# Mutating a nanobody against anthranilate synthase component II

The target is aminodeoxychorismate/anthranilate synthase component II from Microbacterium.

Target sequence: MTKGHARRRRVLLVDNYDSYTGNLLQLIWGATGDAPDLVENDRVDLDALGDYTHIVLSPGPGTPYRAADVGLGIEVLRRTTAPVLGVCFGFQTMAVALGGRIVSAPHPAHGRVDEVSHGPSGLFDGVPERFDAVRYHSLVLGEPVPEGLRVTARSGDGLVMAGEIPERGWYGVQFHPESVATEHGARLVENFLATTDGDGRRRP

Starting nanobody, numbered sequentially like the target: QVQLVESGGGLVQAGGSLRLSCAASGFTISSAIMAWYRQAPGKEREWVAAIKGSTGETKYADSVKGRFTISRDNAKNTVYLQMNSLKPEDTAVYYCYVLGGTGYWGQGTQVTVSA

This is the structural model for those sequences.
């Protein structure tokens, strides 16, 4: 018997040891009014994941194929039932968790502003179909993307820039919404944080 | 309309101190999460510290913990950044920020720390 009370929003920000994780922290704090719990990817308490209403996986160096780089990130994805937003490295971690591949980008991006085009997605609600975003990556999702992942945005050179896995409540972006030069980054994070599974009830 | 005006930057020797101010208008900081960011030449703008206006709860980047203190005066609608034990790597333009719709930035104030 459910009590009919929704849990307060409590965000876990999994830090993949990114130099700019504070930028994501500010967006989450500003959107929710409550600071996220910021935890390095190798220090996450997997038994406490049920305490969070949302999970965000940060950017980071390296590759999700290396245990030292991803820490517990794949286990977080396997165990959680909460919505998850994966940013850059975090999005790539989602692809690897689904059996997909991460490959070298034809032209690595080191803080370059590129135009991104998106399709329908709740993540992009209120965001123009085309917008500028900052890219910081030498790796990208390989195609075909894993089963269950729906591509929702691409760069002008055709690379996957966003995707979602509706069955899991996962959303991922290859670009950096937390970067100053990314248009509508705060809106994207707000749209993600507006997702819920109702009044806190879980499906049987 | 939202405006953020930074002041208090300048040239200071390593080990010195500066206090930055951010005067806000067009909204009440007591209902906002206010932040300081900085941008060094050739680098991306990075978050430094933030304060919740209603409670005074603060957070800091690891690079500034123990040296910088963010504070606010809700009556003056102003946020401060006290910077102590300054290092050459703190040299940057410092920006005040508030999230409101698309986010609002001040114009920035230059801090230069000489060796």
């Amino acid at each position: 018997m459910t009590k009919g009370h929704a849990r307060r929003r409590r965000v876990l920000l999994v830090d993949n040891y990114d130099s700019y994780t504070g930028n994501l922290l500010q967006l989450i704090w500003g959107a929710t009014g409550d600071a996220p719990d910021l935890v390095e990817n190798d220090r996450v308490d997997l038994d406490a994941l049920g305490d969070y209403t949302h999970i965000v996986l940060s950017p980071g160096p390296g590759t999700p194929y290396r245990a030292a780089d991803v820490g517990l990130g794949i286990e977080v994805l396997r165990r959680t039932t909460a919505p998850v937003l994966g940013v850059c490295f975090g999005f790539q971690t989602m692809a690897v968790a689904l059996g997909g591949r991460i490959v070298s980008a034809p032209h690595p991006a080191h803080g370059r502003v590129d135009e991104v085009s998106h399709g329908p997605s709740g993540l992009f609600d209120g965001v123009p179909e085309r917008f500028d975003a900052v890219r910081y990556h030498s790796l990208v999702l390989g195609e075909p993307v894993p089963e269950g992942l729906r591509v929702t945005a691409r760069s002008g050179d055709g690379l996957v820039m966003a995707g979602e896995i509706p069955e899991r409540g996962w959303y991922g972006v290859q670009f950096h919404p937390e970067s100053v030069a990314t248009e509508h980054g705060a809106r994207l994070v707000e749209n993600f944080l507006a997702t819920t599974d109702g009044d806190g009830r879980r499906r049987p | 309309q939202v405006q953020l005006v930074e002041s208090g930057g300048g040239l200071v020797q390593a080990g010195g101190s500066l206090r930055l101010s951010c005067a806000a208008s067009g909204f009440t900081i007591s209902s906002a999460i206010m932040a300081w960011y900085r941008q060094a030449p050739g680098k991306e703008r990075e978050w430094v510290a933030a304060i919740k206006g209603s409670t005074g709860e603060t957070k800091y980047a690891d690079s500034v913990k123990g040296r910088f203190t963010i504070s606010r005066d809700n009556a003056k609608n102003t946020v401060y950044l006290q910077m102590n034990s300054l290092k050459p790597e703190d040299t940057a333009v410092y920006y005040c920020y508030v999230l409101g719709g698309t986010g609002y930035w001040g114009q920035g104030t230059q801090v230069t720390v000489s060796a």

Every structure and binding outcome here is a computed prediction, not an experimental measurement.

## 1. T58->S/G103->D

The mutant T58->S/G103->D ranks better than the starting design and becomes the baseline. In CDR2, S58 only grazes the target's W29, as threonine did. In CDR3, D103 just reaches the target's A186, where glycine made no lasting contact. The binder's D62 also comes near the like-charged E40 of the target. These contacts do not explain the gain, and neither mutation can be credited alone.

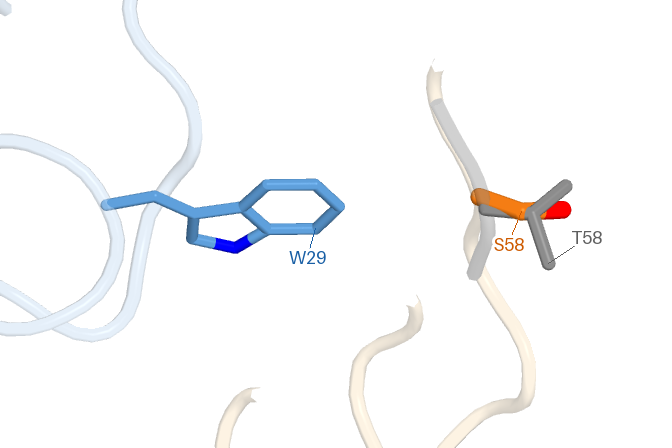
T58->S beside the target's W29, with the old side chain in gray, the new one in orange and target residues in blue. Each close-up shows one of several predicted models, with close polar atoms joined by dashes; the description keeps to bonds found in a majority of the models.

## 2. I33->F/D103->Y

I33->F/D103->Y is expected to reduce affinity sharply, and the baseline stands. In CDR1, I33 rests against the target's W29 and G30, while D103 is peripheral. With both made aromatic, no reliable binding mode emerges. A phenyl ring may be too bulky so close to the target helix, though the tyrosine could also be responsible.

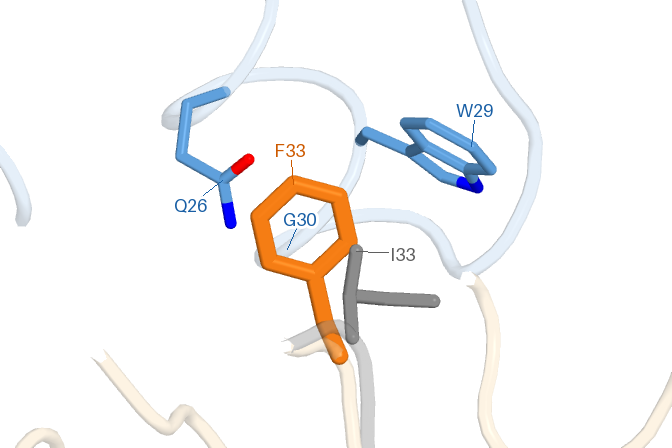
I33->F laid onto the baseline pose, with the target's Q26, W29 and G30.

## 3. K59->Y

With K59->Y, the design ranks far worse. The CDR2 lysine lies against the target's W29 and A35, whereas the tyrosine mutant cannot be placed with confidence. Lysine's slender, flexible chain may fit where a rigid ring cannot, and its charge may matter too. K59 stays.

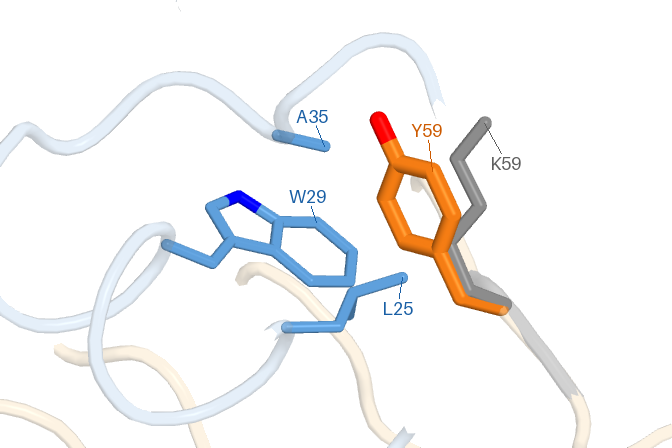
K59->Y overlaid on the baseline pose near the target's L25, W29 and A35.

## 4. G53->V/L99->Y

G53->V/L99->Y is expected to enhance affinity, and both mutations enter the baseline. Position 53 in CDR2 makes no steady target contact with either residue. In CDR3, L99 lay against the target's A186; Y99 keeps that contact and extends to E190, packing against it and forming a hydrogen bond.

Elsewhere, the binder's K59 gains contact with the target's L25, and its D62 is no longer close to the target's E40. Tyrosine's added reach and hydroxyl offer a plausible explanation, but a contribution from V53 cannot be excluded.

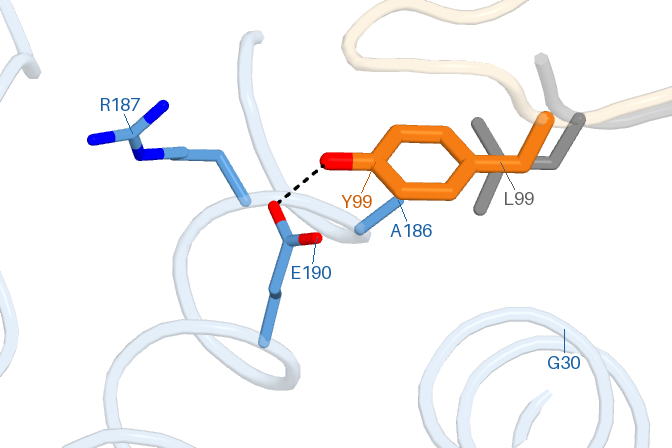
L99->Y with the target's G30, A186, R187 and E190.

## 5. E57->K

The charge reversal E57->K ranks far below the baseline and is dropped. E57 in CDR2 leans on the target's W29, and the lysine mutant yields no trustworthy pose. One possibility is that another positive charge is unfavorable in a region already holding the binder's K52 and K59.

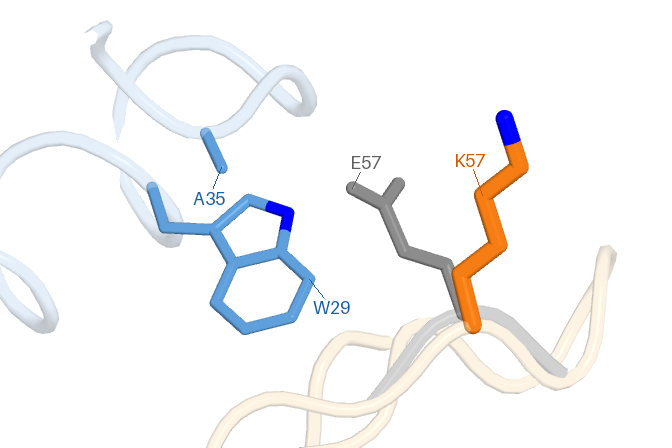
E57->K superimposed on the baseline pose, with the target's W29 and A35.

## 6. Y97->K/Y99->R

A large reduction in affinity is expected for Y97->K/Y99->R, so both CDR3 tyrosines stay. Y97 packs against the target's Q26, which K97 hardly reaches. R99 forms a salt bridge with the target's E190 but lacks tyrosine's packing on A186 and E190.

The binder's I33 shifts from the target's G30 to G33, and its K59 leaves the target's L25. A new salt bridge apparently cannot offset the lost packing, although the two mutations' effects are not separated.

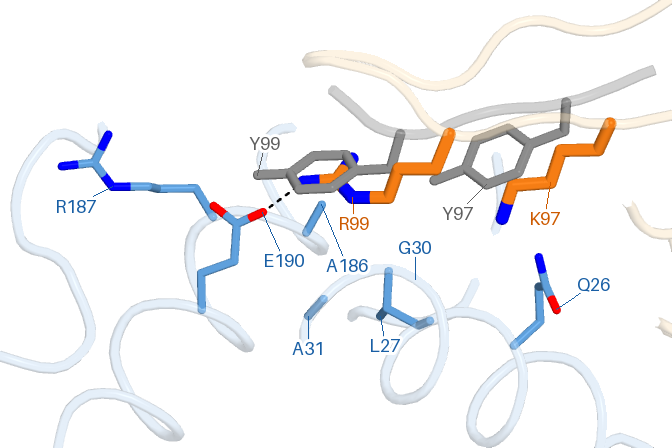
Y97->K/Y99->R among target residues including Q26, A186 and E190.

## 7. A35->V/K52->S

A35->V/K52->S ranks much worse and is not kept. The binder's A35, in CDR1, sits against the target's Q26. K52 in CDR2 lies on the target's W29, hydrogen-bonds to the backbone of G33 and forms a salt bridge with D34.

The mutant has no dependable pose. Serine lacks lysine's reach and charge, while branched valine may crowd Q26; either could account for the result.

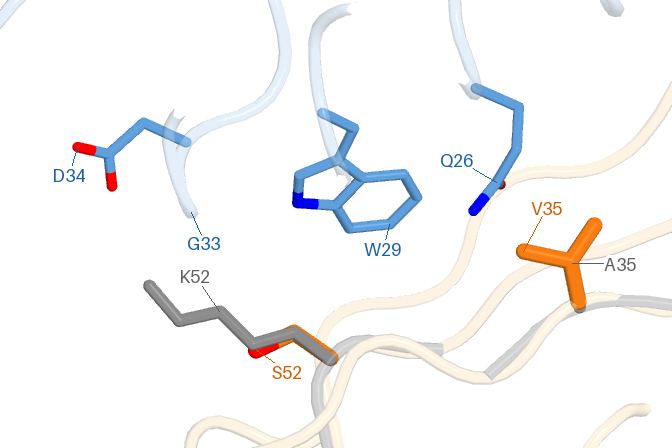
A35->V/K52->S laid onto the baseline pose, with the target's Q26, W29, G33 and D34.

## 8. I33->V/E57->P

The pair I33->V/E57->P is expected to reduce affinity greatly, leaving the baseline unchanged. Valine, one carbon smaller than isoleucine, keeps the target's W29 but loses G30. Proline only brushes W29, where glutamate packed, and the binder's K59 loses the target's L25. Thinner packing is a likely cause, though proline may also distort CDR2.

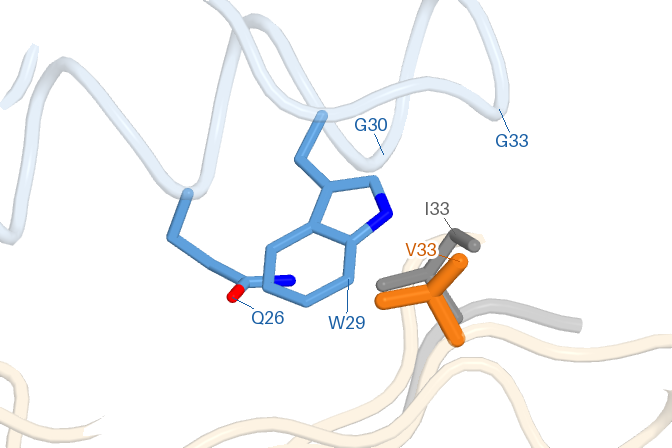
I33->V with the target's Q26, W29, G30 and G33.

## 9. G100->S

G100->S ranks better and is carried forward as the new baseline. Neither residue at this CDR3 position contacts the target steadily, but the binder's I33 gains a backbone hydrogen bond to the target's Q26. The benefit is presumably indirect: serine allows fewer backbone conformations than glycine and may steady the loop beside Y99.

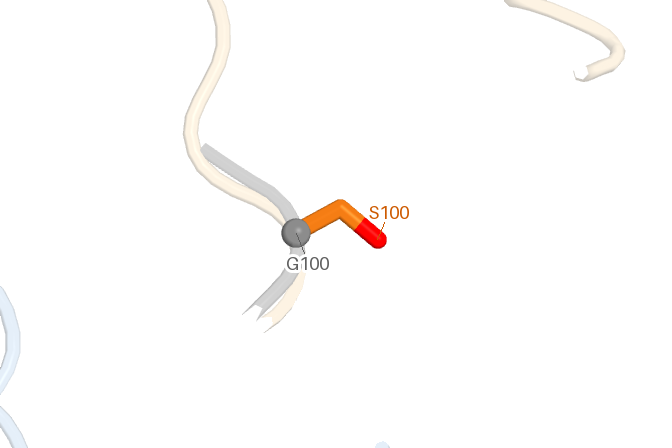
G100->S, with no target residue near enough to be drawn.

## 10. I33->N/K59->Q

Affinity is expected to fall with I33->N/K59->Q, and neither mutation is retained. Like isoleucine, N33 touches the target's W29 and G30, and a hydrogen bond to Q26 persists. Q59 keeps the target's W29 but gives up lysine's contacts with L25 and A35. The loss could reflect the shorter, neutral residue at 59, a polar amide on a hydrophobic surface at 33, or both.

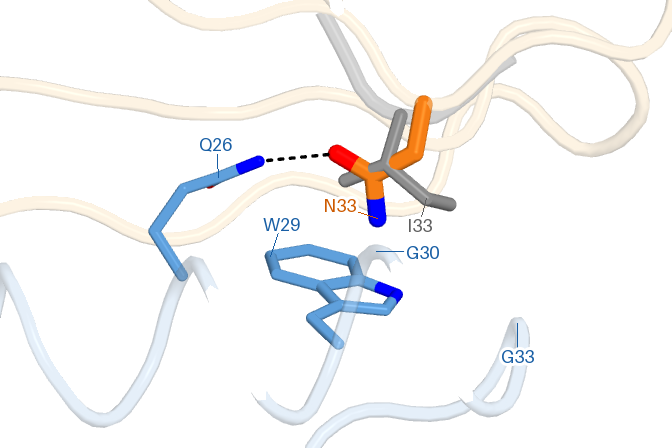
I33->N beside the target's Q26, W29, G30 and G33.

## 11. S58->T/D103->N

S58->T/D103->N ranks about level with the baseline, which is kept. Position 58 still skims the target's W29, and position 103 its A186. The binder's K59 loses the target's L25 and A35 at no evident cost, so those contacts may be dispensable. Neither serine at 58 nor a negative charge at 103 appears essential.

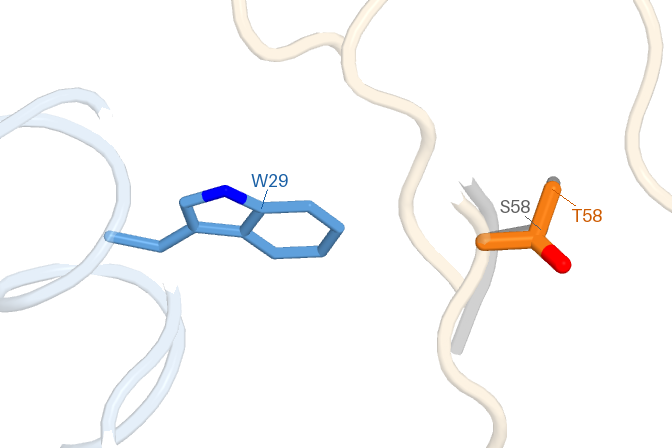
S58->T next to the target's W29.

## 12. Y99->D

Y99->D is expected to reduce affinity severely, and tyrosine remains. Aspartate loses the packing against the target's A186 and E190 as well as the hydrogen bond, and puts a negative charge near E190. The binder's I33 also loses its bond to the target's Q26 and its contact with G30. Repulsion and lost packing probably act together.

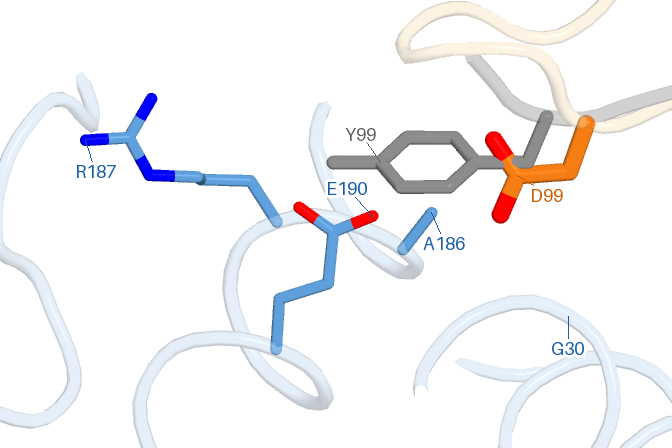
Y99->D with the target's G30, A186, R187 and E190.

## 13. Y97->L

The mutant Y97->L ranks far worse and is set aside. Tyrosine lies against the target's Q26, but with leucine the nanobody adopts a different pose, in which L97 meets the target's R154. That contact signals a displaced binder. Together with the earlier lysine mutant, this suggests that the broad tyrosine side chain helps seat the nanobody on Q26.

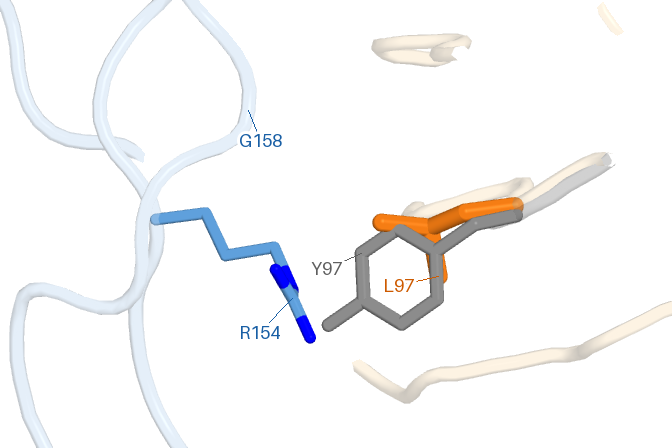
Y97->L with the old binder laid onto the new pose, near the target's R154 and G158.

## 14. D103->E

D103->E is expected to leave affinity essentially unchanged, so the baseline keeps aspartate. The longer glutamate packs against the target's A186, which aspartate scarcely touches. An added contact at the edge of the interface need not improve a design.

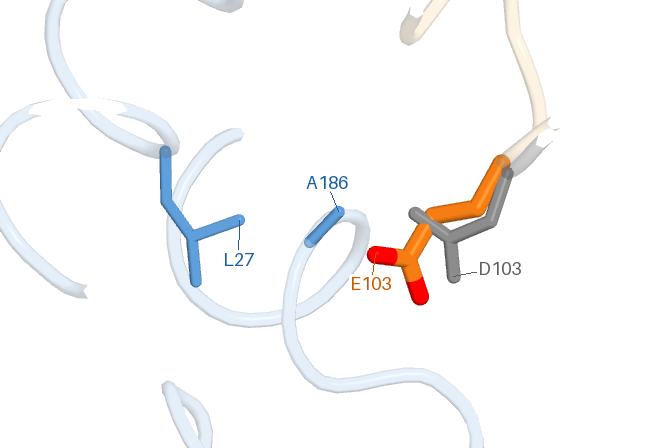
D103->E with the target's L27 and A186.

## 15. I33->T

On its own, I33->T ranks worse, and isoleucine stays. Threonine preserves the backbone hydrogen bond to the target's Q26 and the contact with W29, but loses G30. Since every replacement tried here, smaller, more polar or aromatic, belongs to a poorer mutant, isoleucine's size and hydrophobicity seem well matched to this surface.

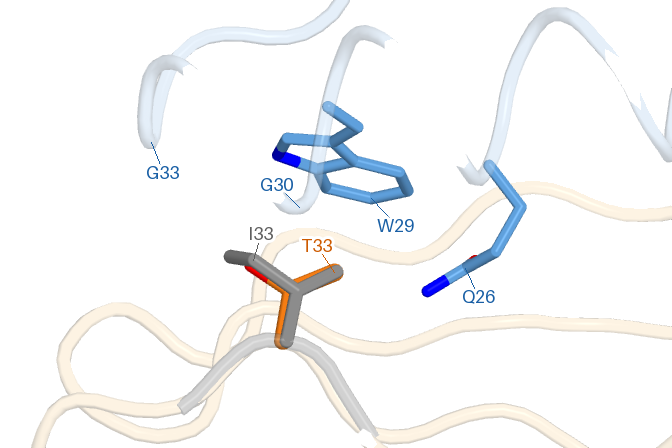
I33->T beside the target's Q26, W29, G30 and G33.

## 16. A50->G

The ranking hardly moves with A50->G, which is not adopted. The CDR2 alanine packs on the target's W29, while glycine only grazes W29 and Q26. The binder's I33 gains contact with the target's G33 and loses its backbone bond to Q26. The alanine methyl seems to contribute little overall.

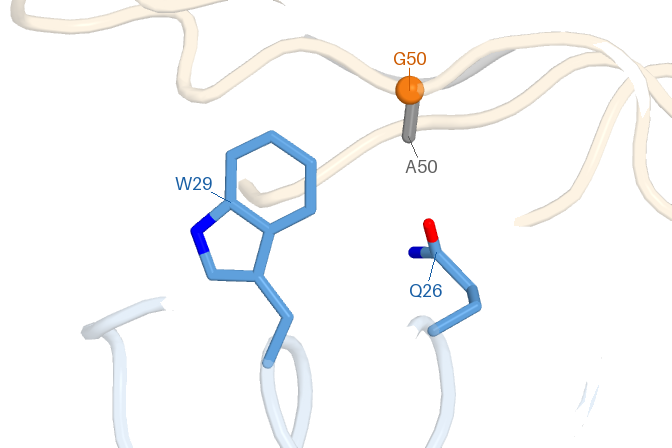
A50->G with the target's Q26 and W29.

## 17. S58->D

No appreciable change in affinity is expected from S58->D, and serine is retained. Aspartate, like serine, makes only glancing contact with the target's W29. The backbone bond from the binder's I33 to the target's Q26 again disappears without clear penalty, so that bond alone is unlikely to explain the gain from G100->S.

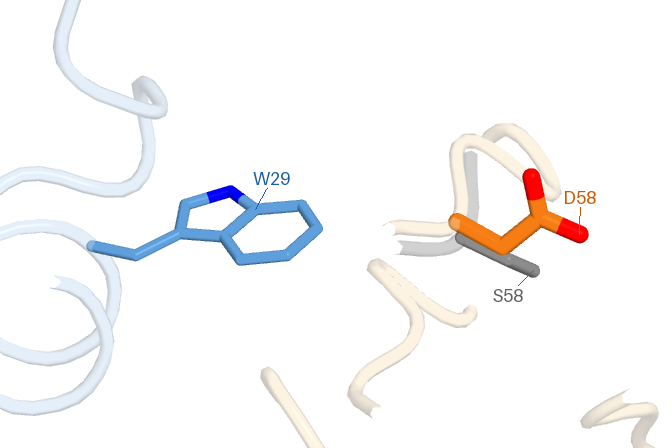
S58->D next to the target's W29.

## The final design

The best design overall is the baseline from mutant 9, carrying G53->V/T58->S/L99->Y/G100->S/G103->D. It ranks far better than the starting nanobody, and its interface is predicted with confidence.

Final sequence: QVQLVESGGGLVQAGGSLRLSCAASGFTISSAIMAWYRQAPGKEREWVAAIKVSTGESKYADSVKGRFTISRDNAKNTVYLQMNSLKPEDTAVYYCYVYSGTDYWGQGTQVTVSA

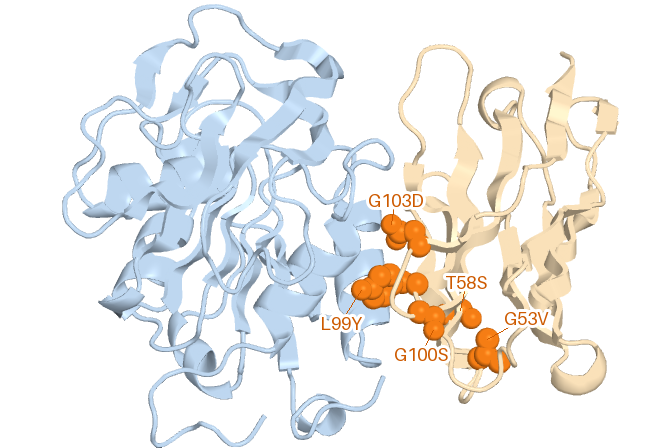
The final complex, with the target in pale blue, the binder in pale orange and side chains that differ from the start as orange spheres.

## What this target wants from a binder

The predictions favor close packing around the target's helical Q26 and W29. The binder's A35, Y37, W47 and Y97 meet Q26, and tyrosine is preferred at 97. Around W29, the favored residues are a medium-sized hydrophobic isoleucine at 33, glutamate at 57 and flexible lysine at 59. K52 adds a salt bridge to the target's D34, although it and the binder's A35 were only mutated together.

At the target's other helix, the predictions favor tyrosine at binder position 99, combining packing on A186 with a hydrogen bond to E190. Serine is preferred to glycine at 100, and the backbone of the binder's G101 hydrogen-bonds to the target's R187.

The framework supplies further contacts whose importance is untested. The binder's R45 and W47 hydrogen-bond to the target's N23, its E44 and E46 lie against Y20, and its W105 meets V180.

Binder positions 50, 58 and 103 tolerate modest changes. The predictions argue against aspartate at 99, lysine at 57, tyrosine at 59, leucine at 97 and threonine at 33, and against trading both CDR3 tyrosines for positive charges.